The starting design was a 126-residue nanobody (VHH) modelled against a bacterial DUF2958 domain-containing protein, of which the sequence here may be a single domain. All structures and changes in binding came from prediction, and none was measured.

Target sequence: MKMMTKELVSAFAKQGDTDGKGEEKTQVLAHFFTGSWDWWATEYDPKDRVFFGLVKGFEVELGSFSLDELEQNSCNVKPFGGVERDLYWQPKSLAEVRRSINGNGR

Starting nanobody: DVQLVESGGGLVQAGGSLRLSCAASGFTISDSDTYWGRQAPGKGREWVSGIRARGGGTAYASSVKGRFTISRDNAKNTLYLQMNNLKPEDTALYYCVKQDIDYSPSEGSLRFKDYWGQGTQVTVSS

Predicted structure:
Amino acid sequence: MKMMTKELVSAFAKQGDTDGKGEEKTQVLAHFFTGSWDWWATEYDPKDRVFFGLVKGFEVELGSFSLDELEQNSCNVKPFGGVERDLYWQPKSLAEVRRSINGNGR
Amino acid sequence: DVQLVESGGGLVQAGGSLRLSCAASGFTISDSDTYWGRQAPGKGREWVSGIRARGGGTAYASSVKGRFTISRDNAKNTLYLQMNNLKPEDTALYYCVKQDIDYSPSEGSLRFKDYWGQGTQVTVSS
Repeated sequence: MKMMTKELVSAFAKQGDTDGKGEEKTQVLAHFFTGSWDWWATEYDPKDRVFFGLVKGFEVELGSFSLDELEQNSCNVKPFGGVERDLYWQPKSLAEVRRSINGNGR
Repeated sequence: DVQLVESGGGLVQAGGSLRLSCAASGFTISDSDTYWGRQAPGKGREWVSGIRARGGGTAYASSVKGRFTISRDNAKNTLYLQMNNLKPEDTALYYCVKQDIDYSPSEGSLRFKDYWGQGTQVTVSS
């Protein structure tokens, strides 16, 4: 399972910097998960190989997360508990993702 | 503090069955990925079977698939391993493991840590 694809790199480049766009207009282009953890990516810097997006673990917070770290802990290299990329992800706004967490986090 | 206490091991003849238990404290077992590992005498540790947080998806090593069943009881905060059709090569110290993730959003740093129990011995005689 690949954590990044040519199609995703192009999609992130097209959206670019989301600062100032607001969460209703900011698209979540990829979703990564393992266990109760979720990473929803809105930006990707190909030079540093770092995402920005929404991270749900013990808290729900915006932050950076490394593609290299996801790959090093992916289901390709760990027999259990590895990170997977959501292959059925349909792009939706960051605001929509937050609403689904609040509706599903009960 | 996180504690994992295994029980249910013992001596059993080949073809027999055992049920291992892992009592968890210091965390809610359904909030973490947990798994059983084992270490045979003179060998390294290997994973056996895991169960994911929340949705409860399971995975098995090929050597035990179809013979072992992992489960959990959230009300008792306990992980189980039902072991059927045991073979001498299943002889090992069995231990349960809590996977932990340490995340720093400003640094983008992910660290996967495991907490290990002390283990319970399973010995399968031929």

Residues are numbered sequentially along each chain, without an antibody numbering scheme. The nanobody sat on the target mainly through its CDR3 loop. Binder Ile101 lay against target Trp37, while binder Tyr103 covered target Trp37 and Val55 and hydrogen-bonded to the Ser64 backbone. Binder Pro105 met target Glu61 and shared a backbone hydrogen bond with Ser64. Further along, binder Leu110 nestled among target Trp39, Glu69 and Leu70, and binder Phe112 among target Thr34, Asn73 and Val83.

The target's loops supplied the rest. Its Gly81 hydrogen-bonded to binder Gln99, its Gly35 touched binder Asp33, and its Phe80 met binder Tyr35 and Trp47, the latter also reaching target Pro79. Each round mutated the parent sequence, meaning the best nanobody up to that point.

## Round 1: positions 33 and 112

The variant p.Asp33Ser + p.Phe112Tyr lost predicted affinity. Binder Asp33 had touched target Gly35, and binder Phe112 had rested on target Thr34, Asn73 and Val83. The variant could not be placed reliably, so neither the lost charge nor the new ring hydroxyl could be singled out.

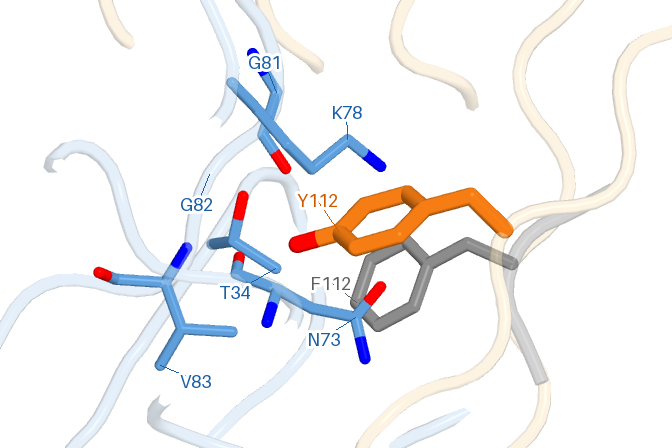
The p.Phe112Tyr mutation overlaid on the parent pose, with the old side chain gray, the new one orange and target residues, including Thr34, Asn73 and Val83, blue. In every panel, a dashed line is a polar contact in that particular model; the text follows the consensus of the predictions, so the two can differ.

## Round 2: positions 105 and 110

Against the target, p.Pro105Ala + p.Leu110Gln was predicted to perform worse than the parent sequence. No dependable pose emerged. Alanine may have loosened the loop beside target Glu61 and Ser64, while glutamine brought a polar amide where leucine had met the hydrophobic target residues Trp39 and Leu70.

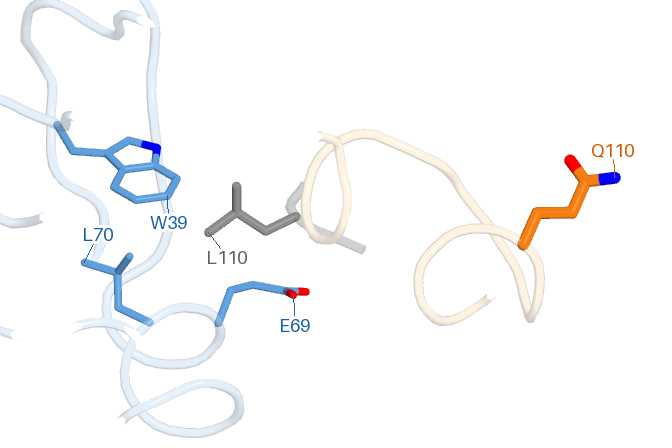
The p.Leu110Gln mutation overlaid on the parent pose, beside target Trp39, Glu69 and Leu70.

## Round 3: positions 103 and 112

For p.Tyr103Thr + p.Phe112Leu, the modelled interface bound worse. Two aromatic rings went at once, and the new contacts were uncertain. Threonine was probably too short to span target Trp37 and Val55 as tyrosine had, though the leucine could also have contributed.

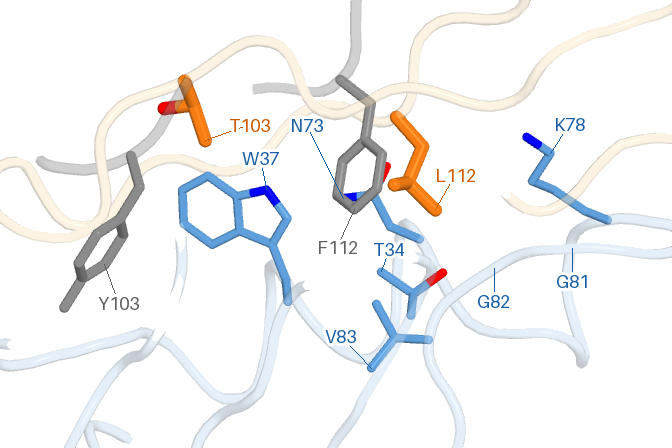
The p.Tyr103Thr + p.Phe112Leu mutations near target Thr34, Trp37, Asn73 and Val83.

## Round 4: positions 104 and 110

Introducing p.Ser104Gly + p.Leu110Trp brought a decline in predicted binding. Binder Ser104 had only grazed target Ser64, but glycine can make a loop floppier. Tryptophan may have been too bulky for leucine's place among target Trp39, Glu69 and Leu70. Without a trustworthy pose, both explanations stayed open.

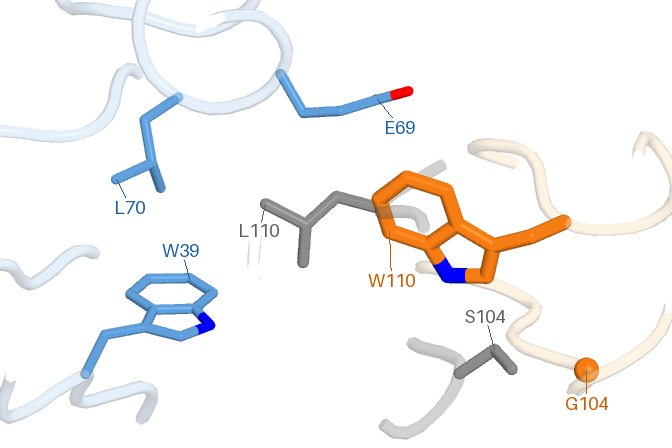
The p.Ser104Gly + p.Leu110Trp mutations overlaid on the parent pose, with target Trp39, Glu69 and Leu70.

## Round 5: positions 103 and 112

Relative to the parent sequence, p.Tyr103Asp + p.Phe112Ile lowered computed affinity. The variant had no clear placement. Aspartate put a short, charged group where a ring had covered target Trp37 and Val55, a plausible penalty because burying charge is costly. Its effect could not be separated from the isoleucine's.

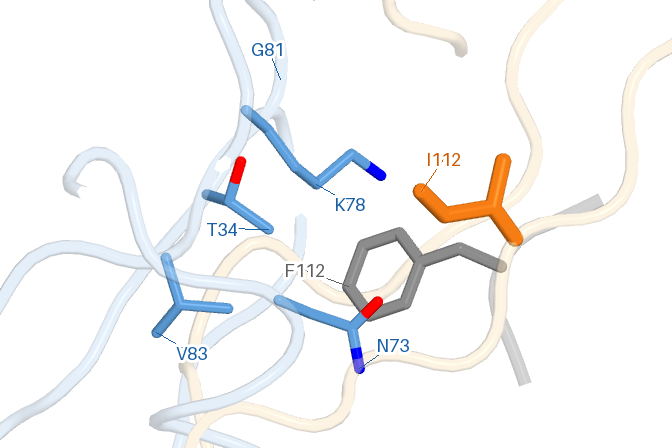
The p.Phe112Ile mutation overlaid on the parent pose, near target Thr34, Asn73 and Val83.

## Round 6: position 31

The variant p.Asp31Asn came out about level in predicted affinity. Binder Asp31 had lacked a steady partner, whereas Asn31 formed backbone hydrogen bonds with target Ser36. Binder Arg54 also gained contact with target Phe33 and a salt bridge to target Asp38. The extra contacts brought no evident benefit, perhaps because polar groups must give up water to pair, and the mutation was not kept.

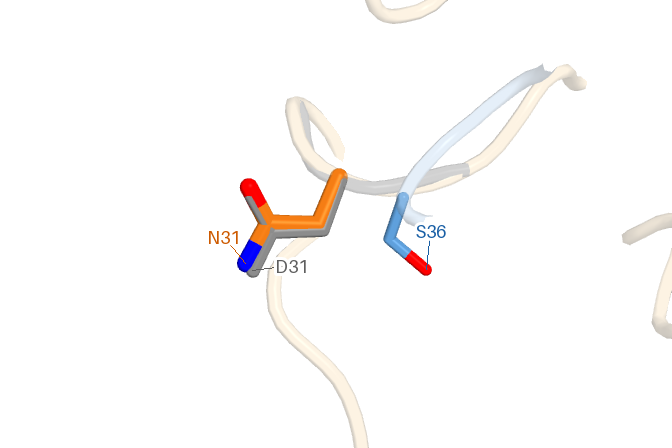
The p.Asp31Asn mutation beside target Ser36, with the old binder overlaid on the new pose.

## Round 7: position 110

The p.Leu110Asp variant performed worse than the parent sequence in the predictions. It had no reliable pose, but this time a single mutation was responsible. Aspartate likely sacrificed hydrophobic contact with target Trp39 and Leu70 while bringing a negative charge close to target Glu69.

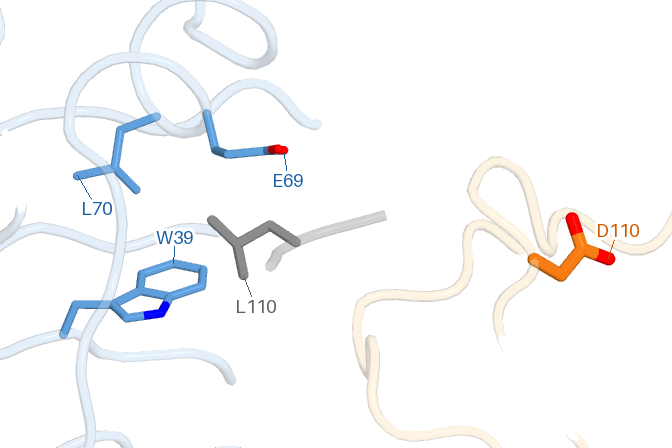
The p.Leu110Asp mutation overlaid on the parent pose, among target Trp39, Glu69 and Leu70.

## Round 8: position 112

With p.Phe112Tyr alone, the interface was predicted to bind worse. Tyrosine adds only a hydroxyl, so the site at target Thr34, Asn73 and Val83 may have lacked room or a partner for it, although the variant's contacts were unresolved. This mutation could therefore have accounted for the loss in round 1.

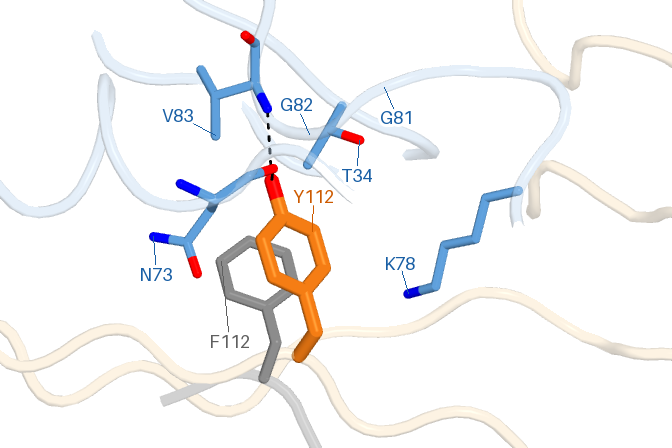
The p.Phe112Tyr mutation near target Thr34, Asn73, Gly81 and Val83.

## Round 9: positions 110 and 112

Introducing p.Leu110Ile + p.Phe112Ile improved predicted binding, and the variant became the parent sequence. Binder Ile110 kept leucine's contacts with target Trp39 and Leu70 and added backbone hydrogen bonds to target Glu69 and Asn73. Binder Ile112 retained only target Asn73 of the ring's former partners.

Elsewhere, binder Ile101 reached target Thr34 and binder Asp100 hydrogen-bonded to target Trp37, while binder Tyr35 and Trp47 let go of target Phe80. The two β-branched side chains may have settled the backbone against the target helix while preserving hydrophobic contact, but the credit belonged to the pair.

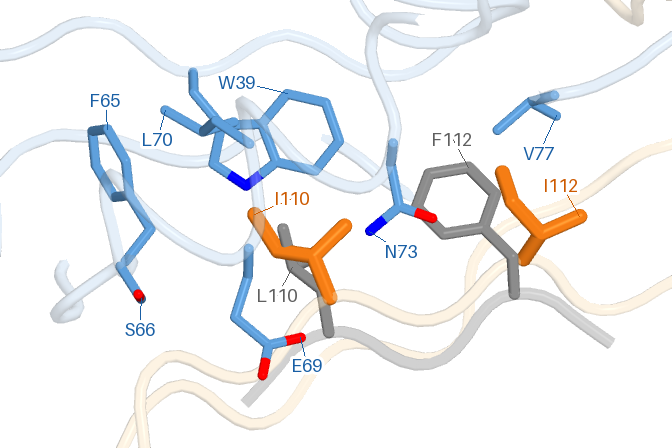
The p.Leu110Ile + p.Phe112Ile mutations beside target Trp39, Glu69, Leu70 and Asn73.

## Round 10: positions 99 and 108

Compared with the new parent sequence, p.Gln99Thr + p.Gly108Leu raised computed affinity, and both mutations were carried forward. Binder Gln99 had by now no steady contact, whereas Thr99 hydrogen-bonded to target Lys78. Binder Leu108 exchanged glycine's backbone hydrogen bond with target Ser66 for packing against target Val50 and Ser64.

Binder Tyr35 regained target Phe80, though binder Pro105 lost its hold on target Glu61 and Ser64. Covering more of the target's strands with a nonpolar side chain plausibly helped, but so might the threonine's new bond.

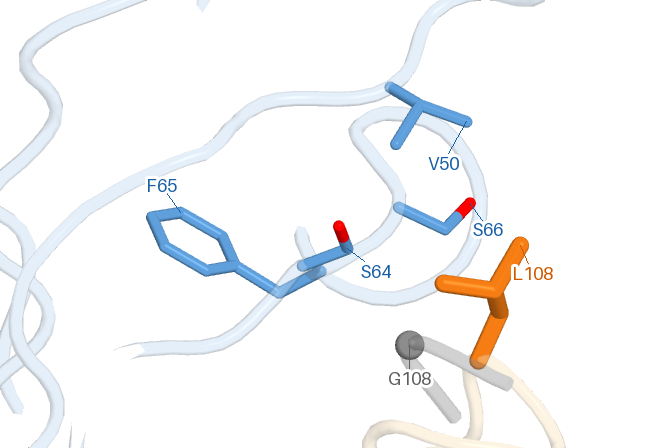
The p.Gly108Leu mutation with target Val50, Ser64, Phe65 and Ser66.

## Round 11: positions 33, 50 and 108

The variant p.Asp33Gly + p.Gly50Asn + p.Leu108Phe suffered a large loss of predicted affinity. Binder Asp33 had leaned on target Phe80, and binder Gly50 had skimmed target Pro79 and Phe80, so removing one side chain and adding another may have disturbed that fit. Phenylalanine might also have crowded target Val50 and Ser64. There was no credible pose to distinguish these causes.

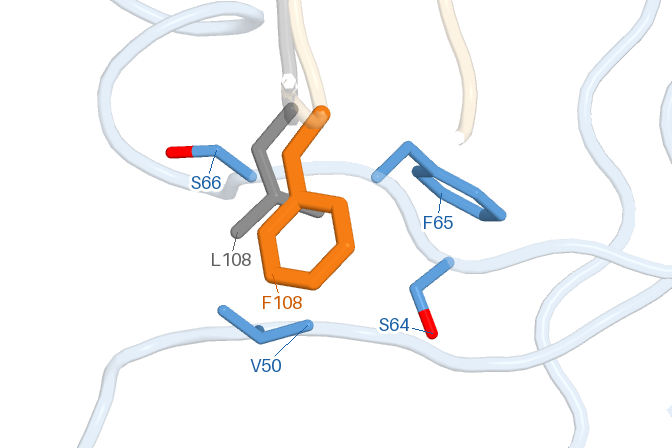
The p.Leu108Phe mutation near target Val50, Ser64, Phe65 and Ser66.

## Round 12: positions 101, 103 and 113

The p.Ile101Val + p.Tyr103Phe + p.Lys113Tyr variant was predicted to outperform the parent sequence and replaced it. Binder Val101 kept target Trp37 and Trp39 but gave up Thr34. Binder Phe103 lost tyrosine's hydrogen bond to target Ser64, yet added target Trp39 and Phe65 to its contacts with Trp37 and Val55. Binder position 113 had no steady contact before or after.

Trimming the two nearby side chains may have let the ring sit more snugly in this aromatic patch, although none of the three mutations was tested alone.

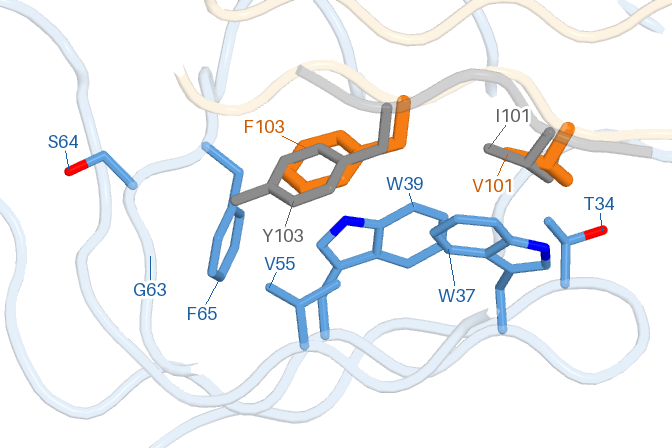
The p.Ile101Val + p.Tyr103Phe mutations among target Trp37, Trp39, Val55 and Phe65.

## Round 13: positions 33 and 35

For p.Asp33Glu + p.Tyr35Trp, the modelled interface bound about as well as before, and the parent sequence stayed. Binder Glu33 kept target Phe80 and Gly81 and reached Gly35, but lost aspartate's hydrogen bond to the Gly81 backbone. Binder Trp35 pressed against target Phe80, which tyrosine had only brushed, while binder Ile112 lost a contact with target Gly81. The gains and losses seemingly cancelled.

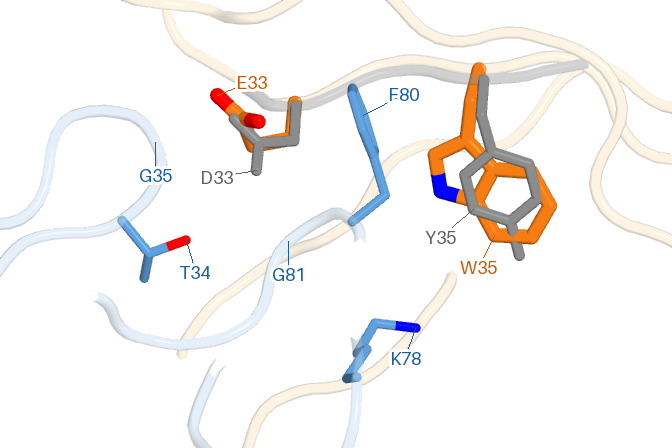
The p.Asp33Glu + p.Tyr35Trp mutations beside target Gly35, Phe80 and Gly81.

## Round 14: position 111

Introducing p.Arg111Lys gave an improvement in predicted binding, and lysine entered the parent sequence. Both side chains are positively charged, and each made only glancing contact with target Asn73. The contacts did not explain this gain.

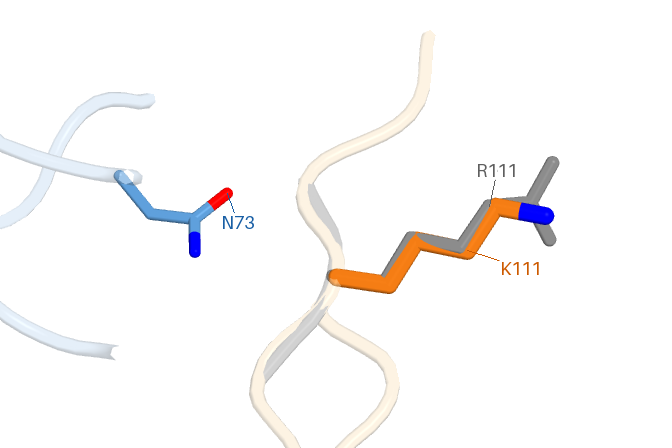
The p.Arg111Lys mutation next to target Asn73.

## Round 15: positions 33, 51 and 112

With the parent sequence as the baseline, p.Asp33Thr + p.Ile51Thr + p.Ile112Tyr sharply lowered computed affinity. Its placement was uncertain. Binder Ile112 had fitted against target Asn73, Lys78 and Gly81, and tyrosine was a reasonable suspect after round 8. However, binder Asp33 had hydrogen-bonded to target Gly81, and binder Ile51, scarcely touching target Phe80, may have supported the nanobody's own fold.

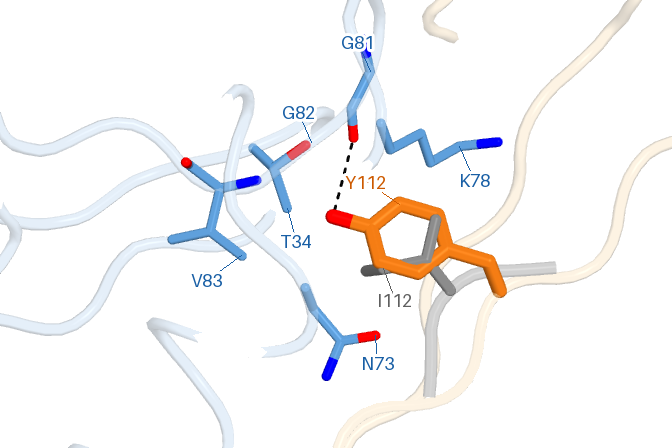
The p.Ile112Tyr mutation near target Asn73, Lys78 and Gly81.

## Round 16: positions 101 and 103

The variant p.Val101Leu + p.Phe103Leu showed a steep drop in predicted affinity. Both parent residues had contacted target Trp37 and Trp39, with the ring extending to target Val55 and Phe65. No firm pose was found. Since leucine is also hydrophobic, the loss suggested that shape mattered here, whether the flat ring, the compact valine or both.

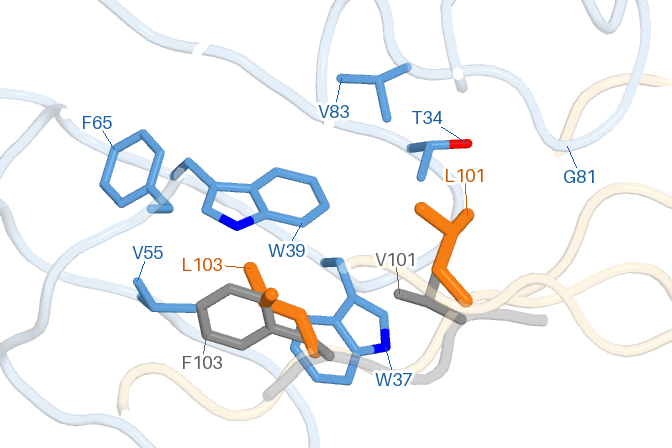
The p.Val101Leu + p.Phe103Leu mutations with target Trp37, Trp39, Val55 and Phe65.

## Round 17: positions 52 and 106

Against the target, p.Arg52Gly + p.Ser106Glu was predicted to perform better than the parent sequence and was kept. Binder Arg52 had lain against target Phe80 and formed a salt bridge with target Glu84. Glycine made no steady contact, nor did either residue at binder position 106.

The pose shifted, however. Binder Asp33 left target Phe80 for Gly35 and hydrogen bonds with Ser36, which binder Asp31 released. Removing the long arginine may have allowed this reseating, but the glutamate's share was unknown.

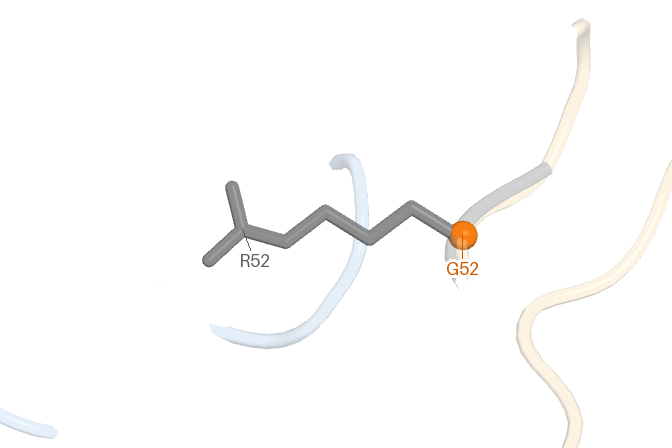
The p.Arg52Gly mutation, with the old binder overlaid on the new pose and no target residue close enough to draw.

## The final design

The round 17 variant was the best overall, with predicted binding far better than at the start. It carried p.Arg52Gly + p.Gln99Thr + p.Ile101Val + p.Tyr103Phe + p.Ser106Glu + p.Gly108Leu + p.Leu110Ile + p.Arg111Lys + p.Phe112Ile + p.Lys113Tyr, and its interface was modelled with confidence.

Final nanobody: DVQLVESGGGLVQAGGSLRLSCAASGFTISDSDTYWGRQAPGKGREWVSGIGARGGGTAYASSVKGRFTISRDNAKNTLYLQMNNLKPEDTALYYCVKTDVDFSPEELSIKIYDYWGQGTQVTVSS

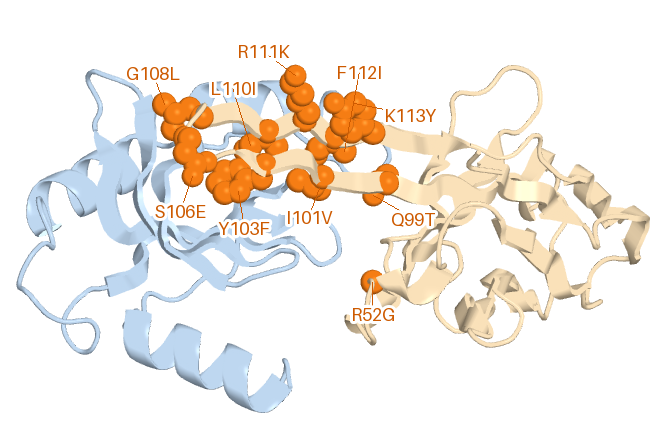
The whole final complex, with the target pale blue, the binder pale orange and side chains that differ from the start as orange spheres.

The predictions favored a CDR3 with closely fitted hydrophobic side chains. Binder Val101 and Phe103 covered target Trp37 and Trp39, with the ring also reaching Val55 and Phe65, and binder Leu108 lay on target Val50, Ser64 and Phe65. Isoleucines suited binder positions 110 and 112, the first meeting target Trp39 and Leu70 with backbone bonds to Glu69 and Asn73, the second meeting target Asn73, Lys78 and Gly81. Around this core, binder Tyr35, Trp47, Tyr95, Val97, Thr99 and Trp116 gave target Phe80 a largely nonpolar surround, while polar binder Asp33 and Arg54 hydrogen-bonded to target Ser36.

The clearest things to avoid, each predicted to weaken binding on its own, were aspartate at binder position 110 and tyrosine at 112. Combined mutations also argued, less directly, against glutamine or tryptophan at 110, phenylalanine at 108 and giving up the aromatic ring at 103.